The target was an archaeal protein, the transcription regulator TrmB N-terminal domain-containing protein.

Target sequence: MTVKAQKKEYFSPIQDKILERLEVSGSLTRRDLVRVLNTPRTTIYDNLVKLEKRKLVEKISRSTGNRGRPLIFWKIKK

Starting nanobody: EVQLVESGGRLVRTGGSLRLSCAASGFTFSKYHMGWFRQAPGKEREVVAAIFRRGEVPWHADFVKGRFTISRDNAKNTVYLQMNSLKPEDTAVYYCAAREPMSATNEYQYWGQGTQVTVSS

In silico complex, binder last:
Amino acid sequence: MTVKAQKKEYFSPIQDKILERLEVSGSLTRRDLVRVLNTPRTTIYDNLVKLEKRKLVEKISRSTGNRGRPLIFWKIKK
Amino acid sequence: EVQLVESGGRLVRTGGSLRLSCAASGFTFSKYHMGWFRQAPGKEREVVAAIFRRGEVPWHADFVKGRFTISRDNAKNTVYLQMNSLKPEDTAVYYCAAREPMSATNEYQYWGQGTQVTVSS
Repeated sequence: MTVKAQKKEYFSPIQDKILERLEVSGSLTRRDLVRVLNTPRTTIYDNLVKLEKRKLVEKISRSTGNRGRPLIFWKIKK
Repeated sequence: EVQLVESGGRLVRTGGSLRLSCAASGFTFSKYHMGWFRQAPGKEREVVAAIFRRGEVPWHADFVKGRFTISRDNAKNTVYLQMNSLKPEDTAVYYCAAREPMSATNEYQYWGQGTQVTVSS
């Protein structure tokens, strides 16, 4: 019989989903996360910043091979 | 039938170390996030540490940070809690628990029976 956990939230539900997707995919852009989680851009960005401040994720910059600004990918900080 | 079986709890002295293990069966272990919880007499159960299903996202509560380390071995269907620099206030029953990723809540669905850790002065 399963006992219901009485725990304080250590990740918000959206943070949990972001971390799960990054763990599975390695790295994703903000746009990727917006699409796969069906969640507004501002909500995704705000939570990525919170996770970055906790040193759980980090940004990396990658060239796409085109002349233009590089893409920003997010990944779990190891 | 889902089972989580903790082992390794015992009496240790202050400053000692202990490793808890939790053997899982009855579900696809590598698809679940795992956690360690503890409950001391008269207190609410509290999360000690958690780890995502691939083992790349560990989390530790502030009150154990630097002393406890969660890990998992998906090939052995086992989650561990390495406990160092133990203090009397770490005395509690420790529970292993499992939850599905991507739920609307972070509630844990499966629980072990618990293993007693006692830290003497």

All structures and binding changes described here were computed, not measured.

The first mutant carried E56L in the binder's CDR2, numbering sequentially along the chain. The glutamate had formed a salt bridge with target K78 and lain against target E23, hydrogen-bonding to it through the backbone. With E56L present, the binder's hold was predicted to tighten greatly. Leucine gave up the salt bridge but kept both E23 contacts, and the pose shifted, bringing binder V57 to target F11 and binder W59 to the backbone of target E9. Removing a negative charge beside E23 probably outweighed the lost bridge. This mutant became the parent.

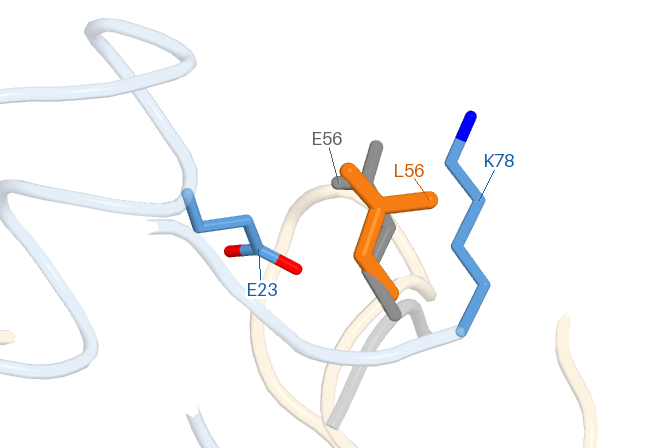
E56L beside target E23 and K78, with the old side chain gray, the new one orange and target residues blue. Here and below, any dashes link polar atoms that lie close in one sampled model; a bond that most other predictions lack is treated as absent in the text.

F52Y added a hydroxyl to a CDR2 ring that sat among target F11, D16, L19 and E20. Carrying it, the binder formed a far weaker modelled interaction than the parent did. Tyrosine kept those neighbours and hydrogen-bonded to D16, but binder W59 lost its bond to target E9. Burying the hydroxyl may have cost more than the new bond repaid.

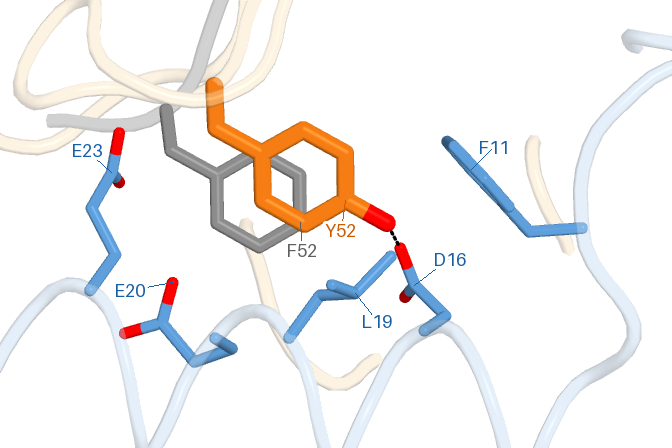
F52Y among target F11, D16, L19, E20 and E23.

Next door, R53Y replaced an arginine that was salt-bridged to target E20. Versus the parent, this mutant was predicted to be much the weaker binder. Tyrosine only grazed target E23 and V24. Binder H33 and M102 picked up hydrogen bonds to E20, but these apparently could not stand in for the charge pair.

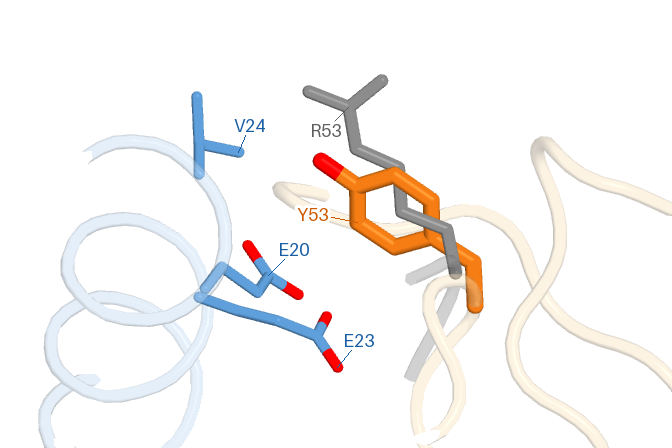
R53Y with target E20, E23 and V24.

In CDR3, P101W changed a proline that rested on target E20. With tryptophan there, the computed hold loosened sharply. No reliable pose emerged, so I can only suggest that the loop needed the compactness or rigidity of proline.

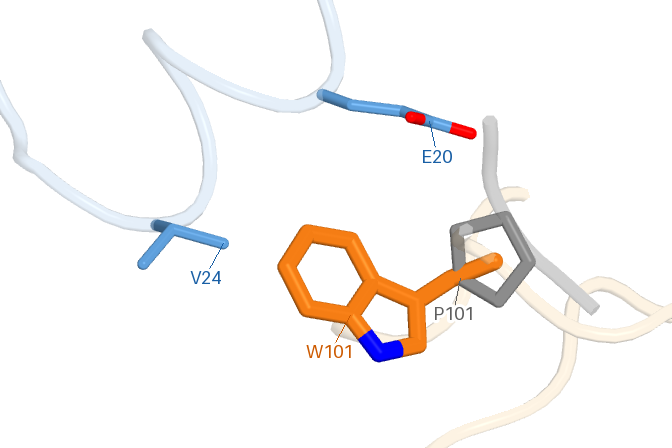
P101W near target E20 and V24.

W59M removed a CDR2 tryptophan that covered target E9, Y10 and F11 and hydrogen-bonded to the E9 backbone. The resulting interaction was predicted to be weaker than the parent's. Methionine still reached Y10 and F11, but lost E9 as the pose shifted. A flexible chain probably could not replace the broad ring and its hydrogen-bond donor.

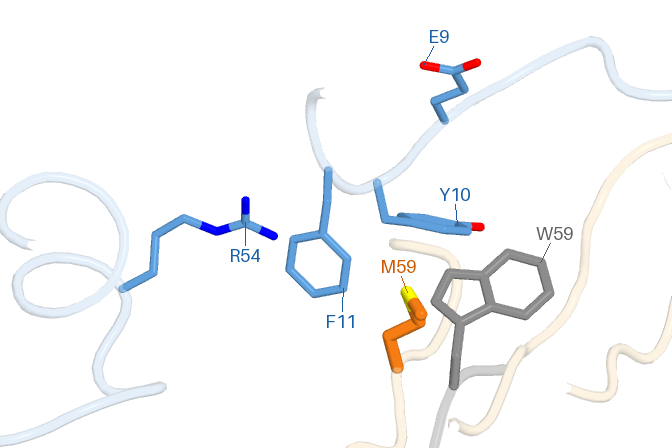
W59M with target residues E9, Y10, F11 and R54.

G55Y put a ring on a CDR2 glycine whose backbone bonded to target E23. Against the parent, this mutant was expected to bind far more weakly. It could not be placed on the target with confidence. Glycine allows tight turns that other residues resist, and this loop may have depended on that.

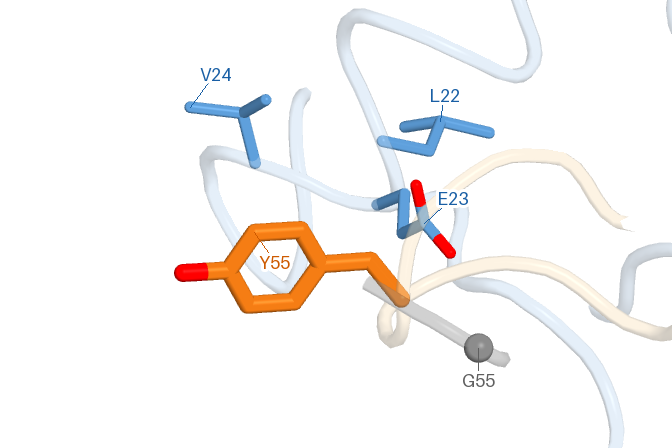
G55Y laid onto the parent's pose, near target L22, E23 and V24.

R99Y exchanged the CDR3 arginine that paired with target D16. Once this replacement was in, the predicted grip slackened greatly. The bound arrangement was uncertain, but losing the positive partner for the aspartate was a plausible cause.

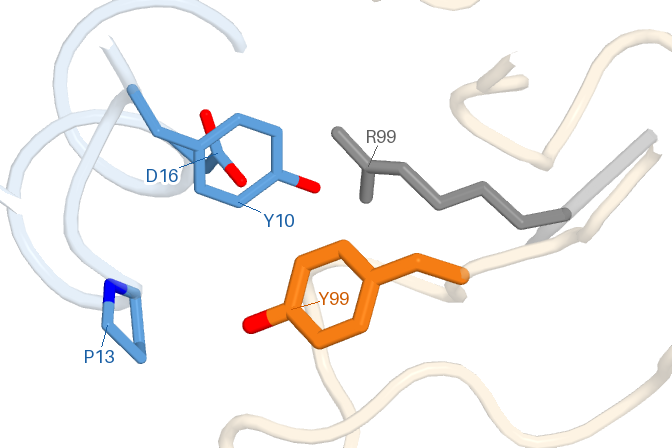
R99Y with target Y10, P13 and D16.

R54A trimmed a CDR2 arginine that lay along target E23 and V24, its backbone bonded to E23. With alanine, the binder made a weaker computed interaction than the parent. The E23 contacts survived, but V24 was out of reach, and contacts elsewhere with target Y10 and F11 fell away. The long side chain probably helped seat the loop.

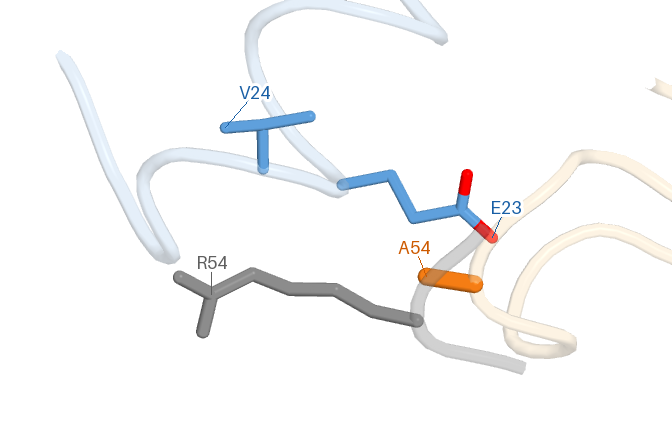
Binder R54A beside target E23 and V24.

F52M returned to the phenylalanine nestled against target F11, D16, L19 and E20. Compared with the parent, this was the weaker binder in the predictions. Methionine retained all but E20, and binder N106 gained a bond to the backbone of target F11. Being hydrophobic was apparently not enough without the ring's shape.

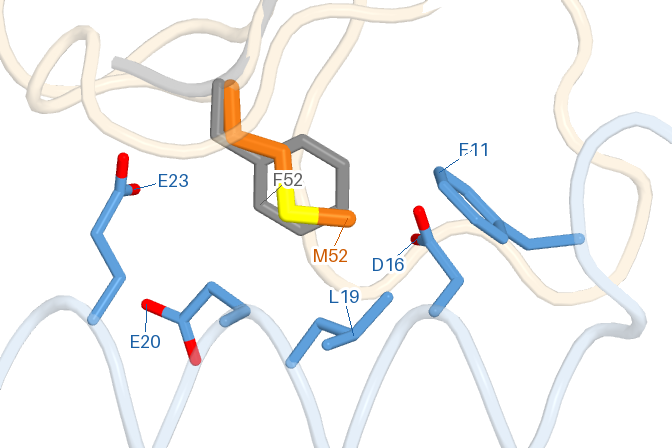
F52M among target F11, D16, L19, E20 and E23.

P101N put a small polar residue in place of the proline touching target E20. With it, the hold was predicted to loosen a great deal. Asparagine stayed against E20 and even hydrogen-bonded to it, yet binder W59 came away from target E9. Since both a small and a large replacement suffered, proline's constraint on the backbone was probably what mattered.

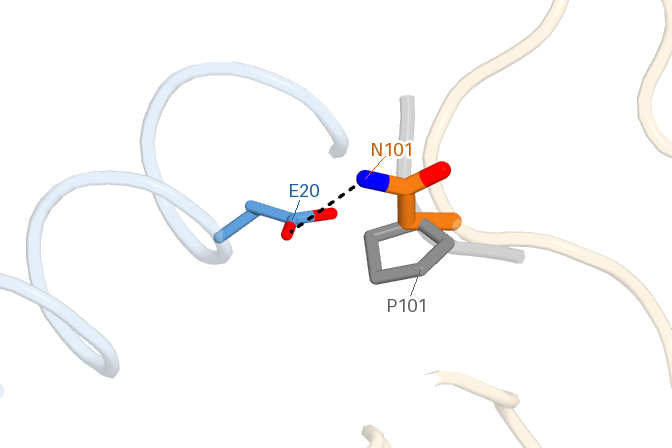
P101N beside target E20.

R99W placed tryptophan where the binder's arginine had bridged to target D16. The modelled interaction fell far below the parent's. As with tyrosine, there was no trustworthy pose to inspect, though both results suggested that aromatic bulk was no substitute for charge.

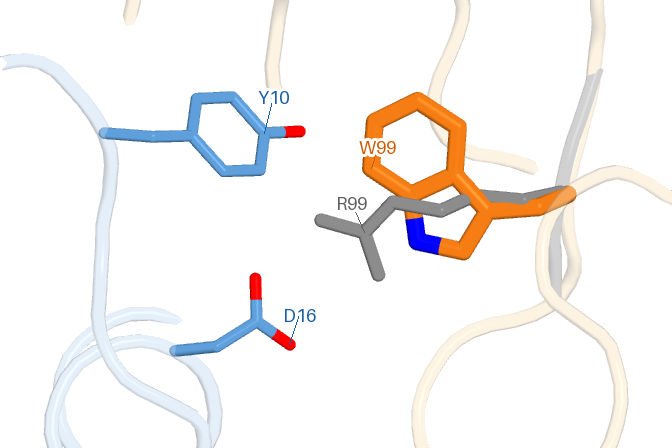
R99W laid onto the parent's pose, near target Y10 and D16.

G55H revisited the glycine whose backbone held target E23. Versus the parent, the histidine mutant was computed to be a much weaker binder. Its placement was unresolved. Both rings tried here may have crowded or strained the turn, although small side chains went untested.

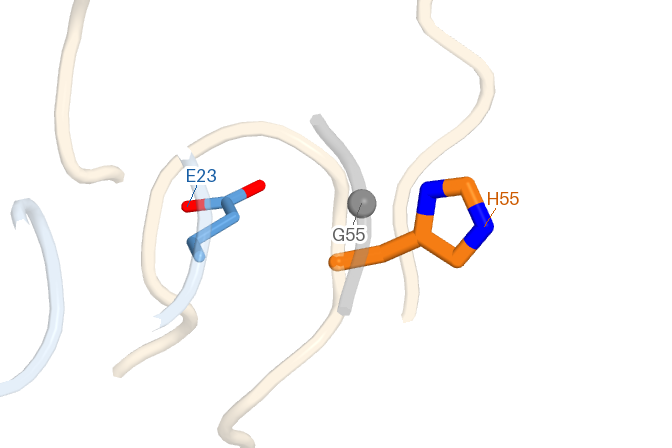
G55H beside target E23.

W59P swapped the tryptophan spanning target E9, Y10 and F11 for proline. With proline present, the expected hold weakened drastically. No dependable complex was found. Proline removes both the aromatic ring and a backbone NH, so it may have disturbed the binder's own strand, which would explain why it fared worse than methionine.

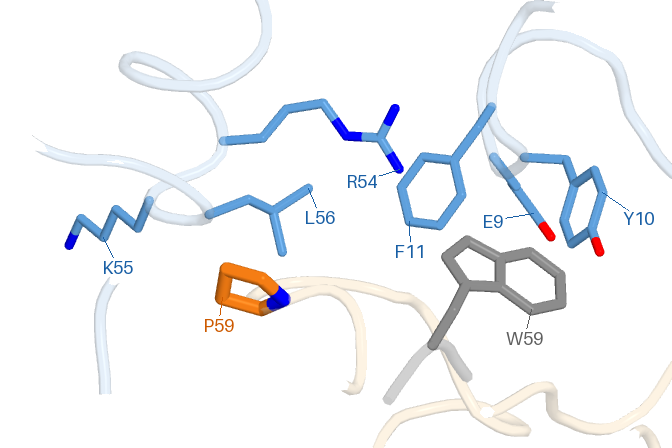
W59P laid onto the parent's pose, with target residues including E9, Y10 and F11.

A104S added a hydroxyl to a CDR3 alanine that only brushed target P13. Carrying serine, the binder formed a stronger predicted interaction than the parent. Serine hydrogen-bonded to target E9, which left binder W59 and no longer sat close to the negative charge of binder D62. A polar partner and less repulsion could both have helped. This mutant, E56L/A104S, became the parent.

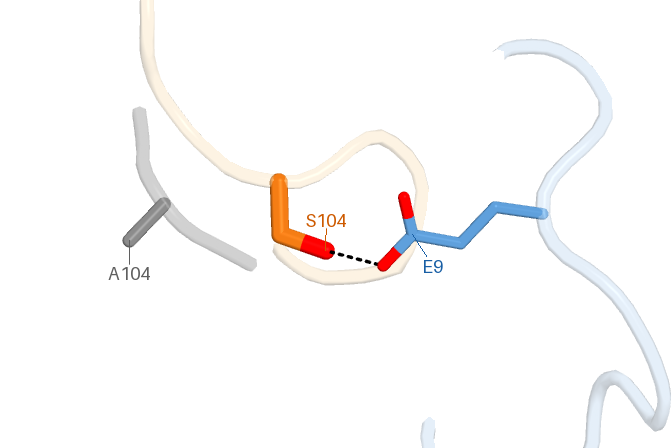
A104S beside target E9, with the earlier binder laid onto the new pose.

S104L then replaced that serine, the partner of target E9. Set against the parent, this mutant was predicted to bind about equally well. Leucine leaned on target P13 instead, and binder T105 bonded to the backbone of target Y10, while other contacts came and went. Gains and losses seemed to cancel, and the parent kept its serine.

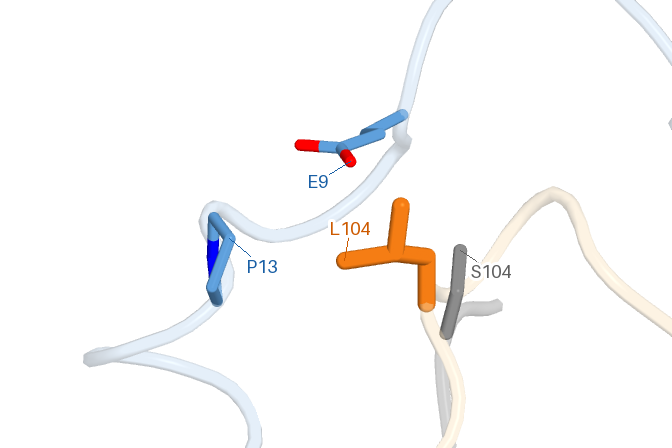
S104L with target E9 and P13.

Y108N shortened a CDR3 tyrosine that hydrogen-bonded to target Y10. With Y108N in place, the modelled hold tightened. Asparagine made no lasting contact with the target, so its own contacts did not explain the gain. Elsewhere, binder H33 met target E20, binder R53 met target V24, and binder W59 regained its bond to target E9, perhaps because the smaller residue let the loops settle differently. The replacement was carried forward.

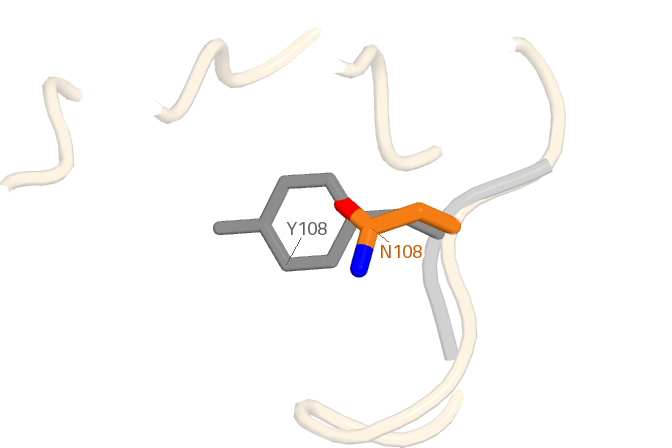
Y108N, with the earlier binder laid onto the new pose and no target residue near enough to draw.

F52R introduced a charge where phenylalanine contacted target F11, D16, L19 and E20. With arginine, the binder's predicted interaction was far weaker than the parent's. No convincing pose was obtained. Despite the nearby acids, arginine probably suited the hydrophobic F11 and L19 poorly.

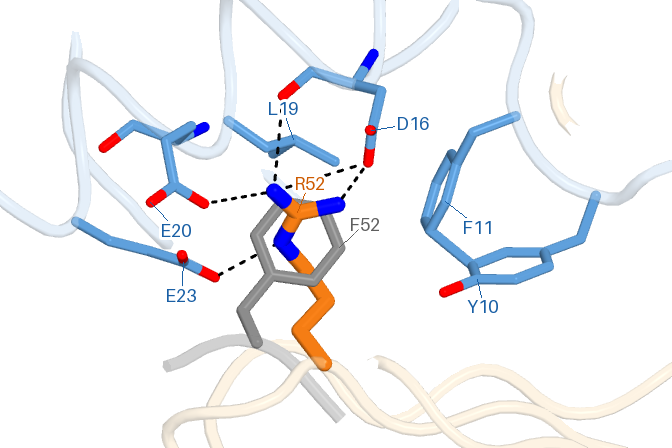
F52R among target Y10, F11, D16, L19, E20 and E23.

The best design of the series was E56L/A104S/Y108N, which had a confidently modelled interface and was predicted to bind far more strongly than the starting nanobody.

Its sequence: EVQLVESGGRLVRTGGSLRLSCAASGFTFSKYHMGWFRQAPGKEREVVAAIFRRGLVPWHADFVKGRFTISRDNAKNTVYLQMNSLKPEDTAVYYCAAREPMSSTNENQYWGQGTQVTVSS

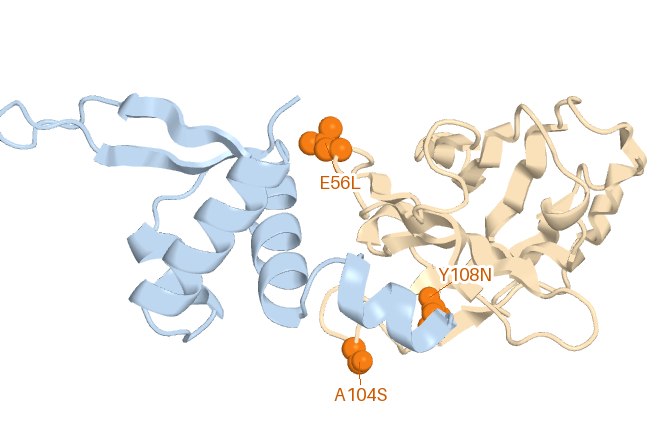
The whole final complex, with the target pale blue, the binder pale orange and side chains that differ from the start as orange spheres.

So what did this target want from a binder? The predictions favored aromatic side chains on its hydrophobic patches: phenylalanine at binder position 52 against target F11 and L19, and tryptophan at 59 over the target's Y10 and F11 loop. Along its acidic helix, they favored arginines at binder positions 99 and 53, paired with target D16 and E20, and another at 54 reaching target V24. Target E23 was held by the CDR2 backbone, where glycine at 55 and an uncharged leucine at 56 did best. In CDR3, the preferences were proline at 101, serine or leucine at 104, and asparagine over tyrosine at 108.

The predictions argued against an acid beside target E23, rings in place of binder R53, G55 or R99, and giving up the shape of binder F52, W59 or P101. An extra hydrogen bond was no guarantee either: F52Y and P101N each made one, and both were predicted to bind far more weakly.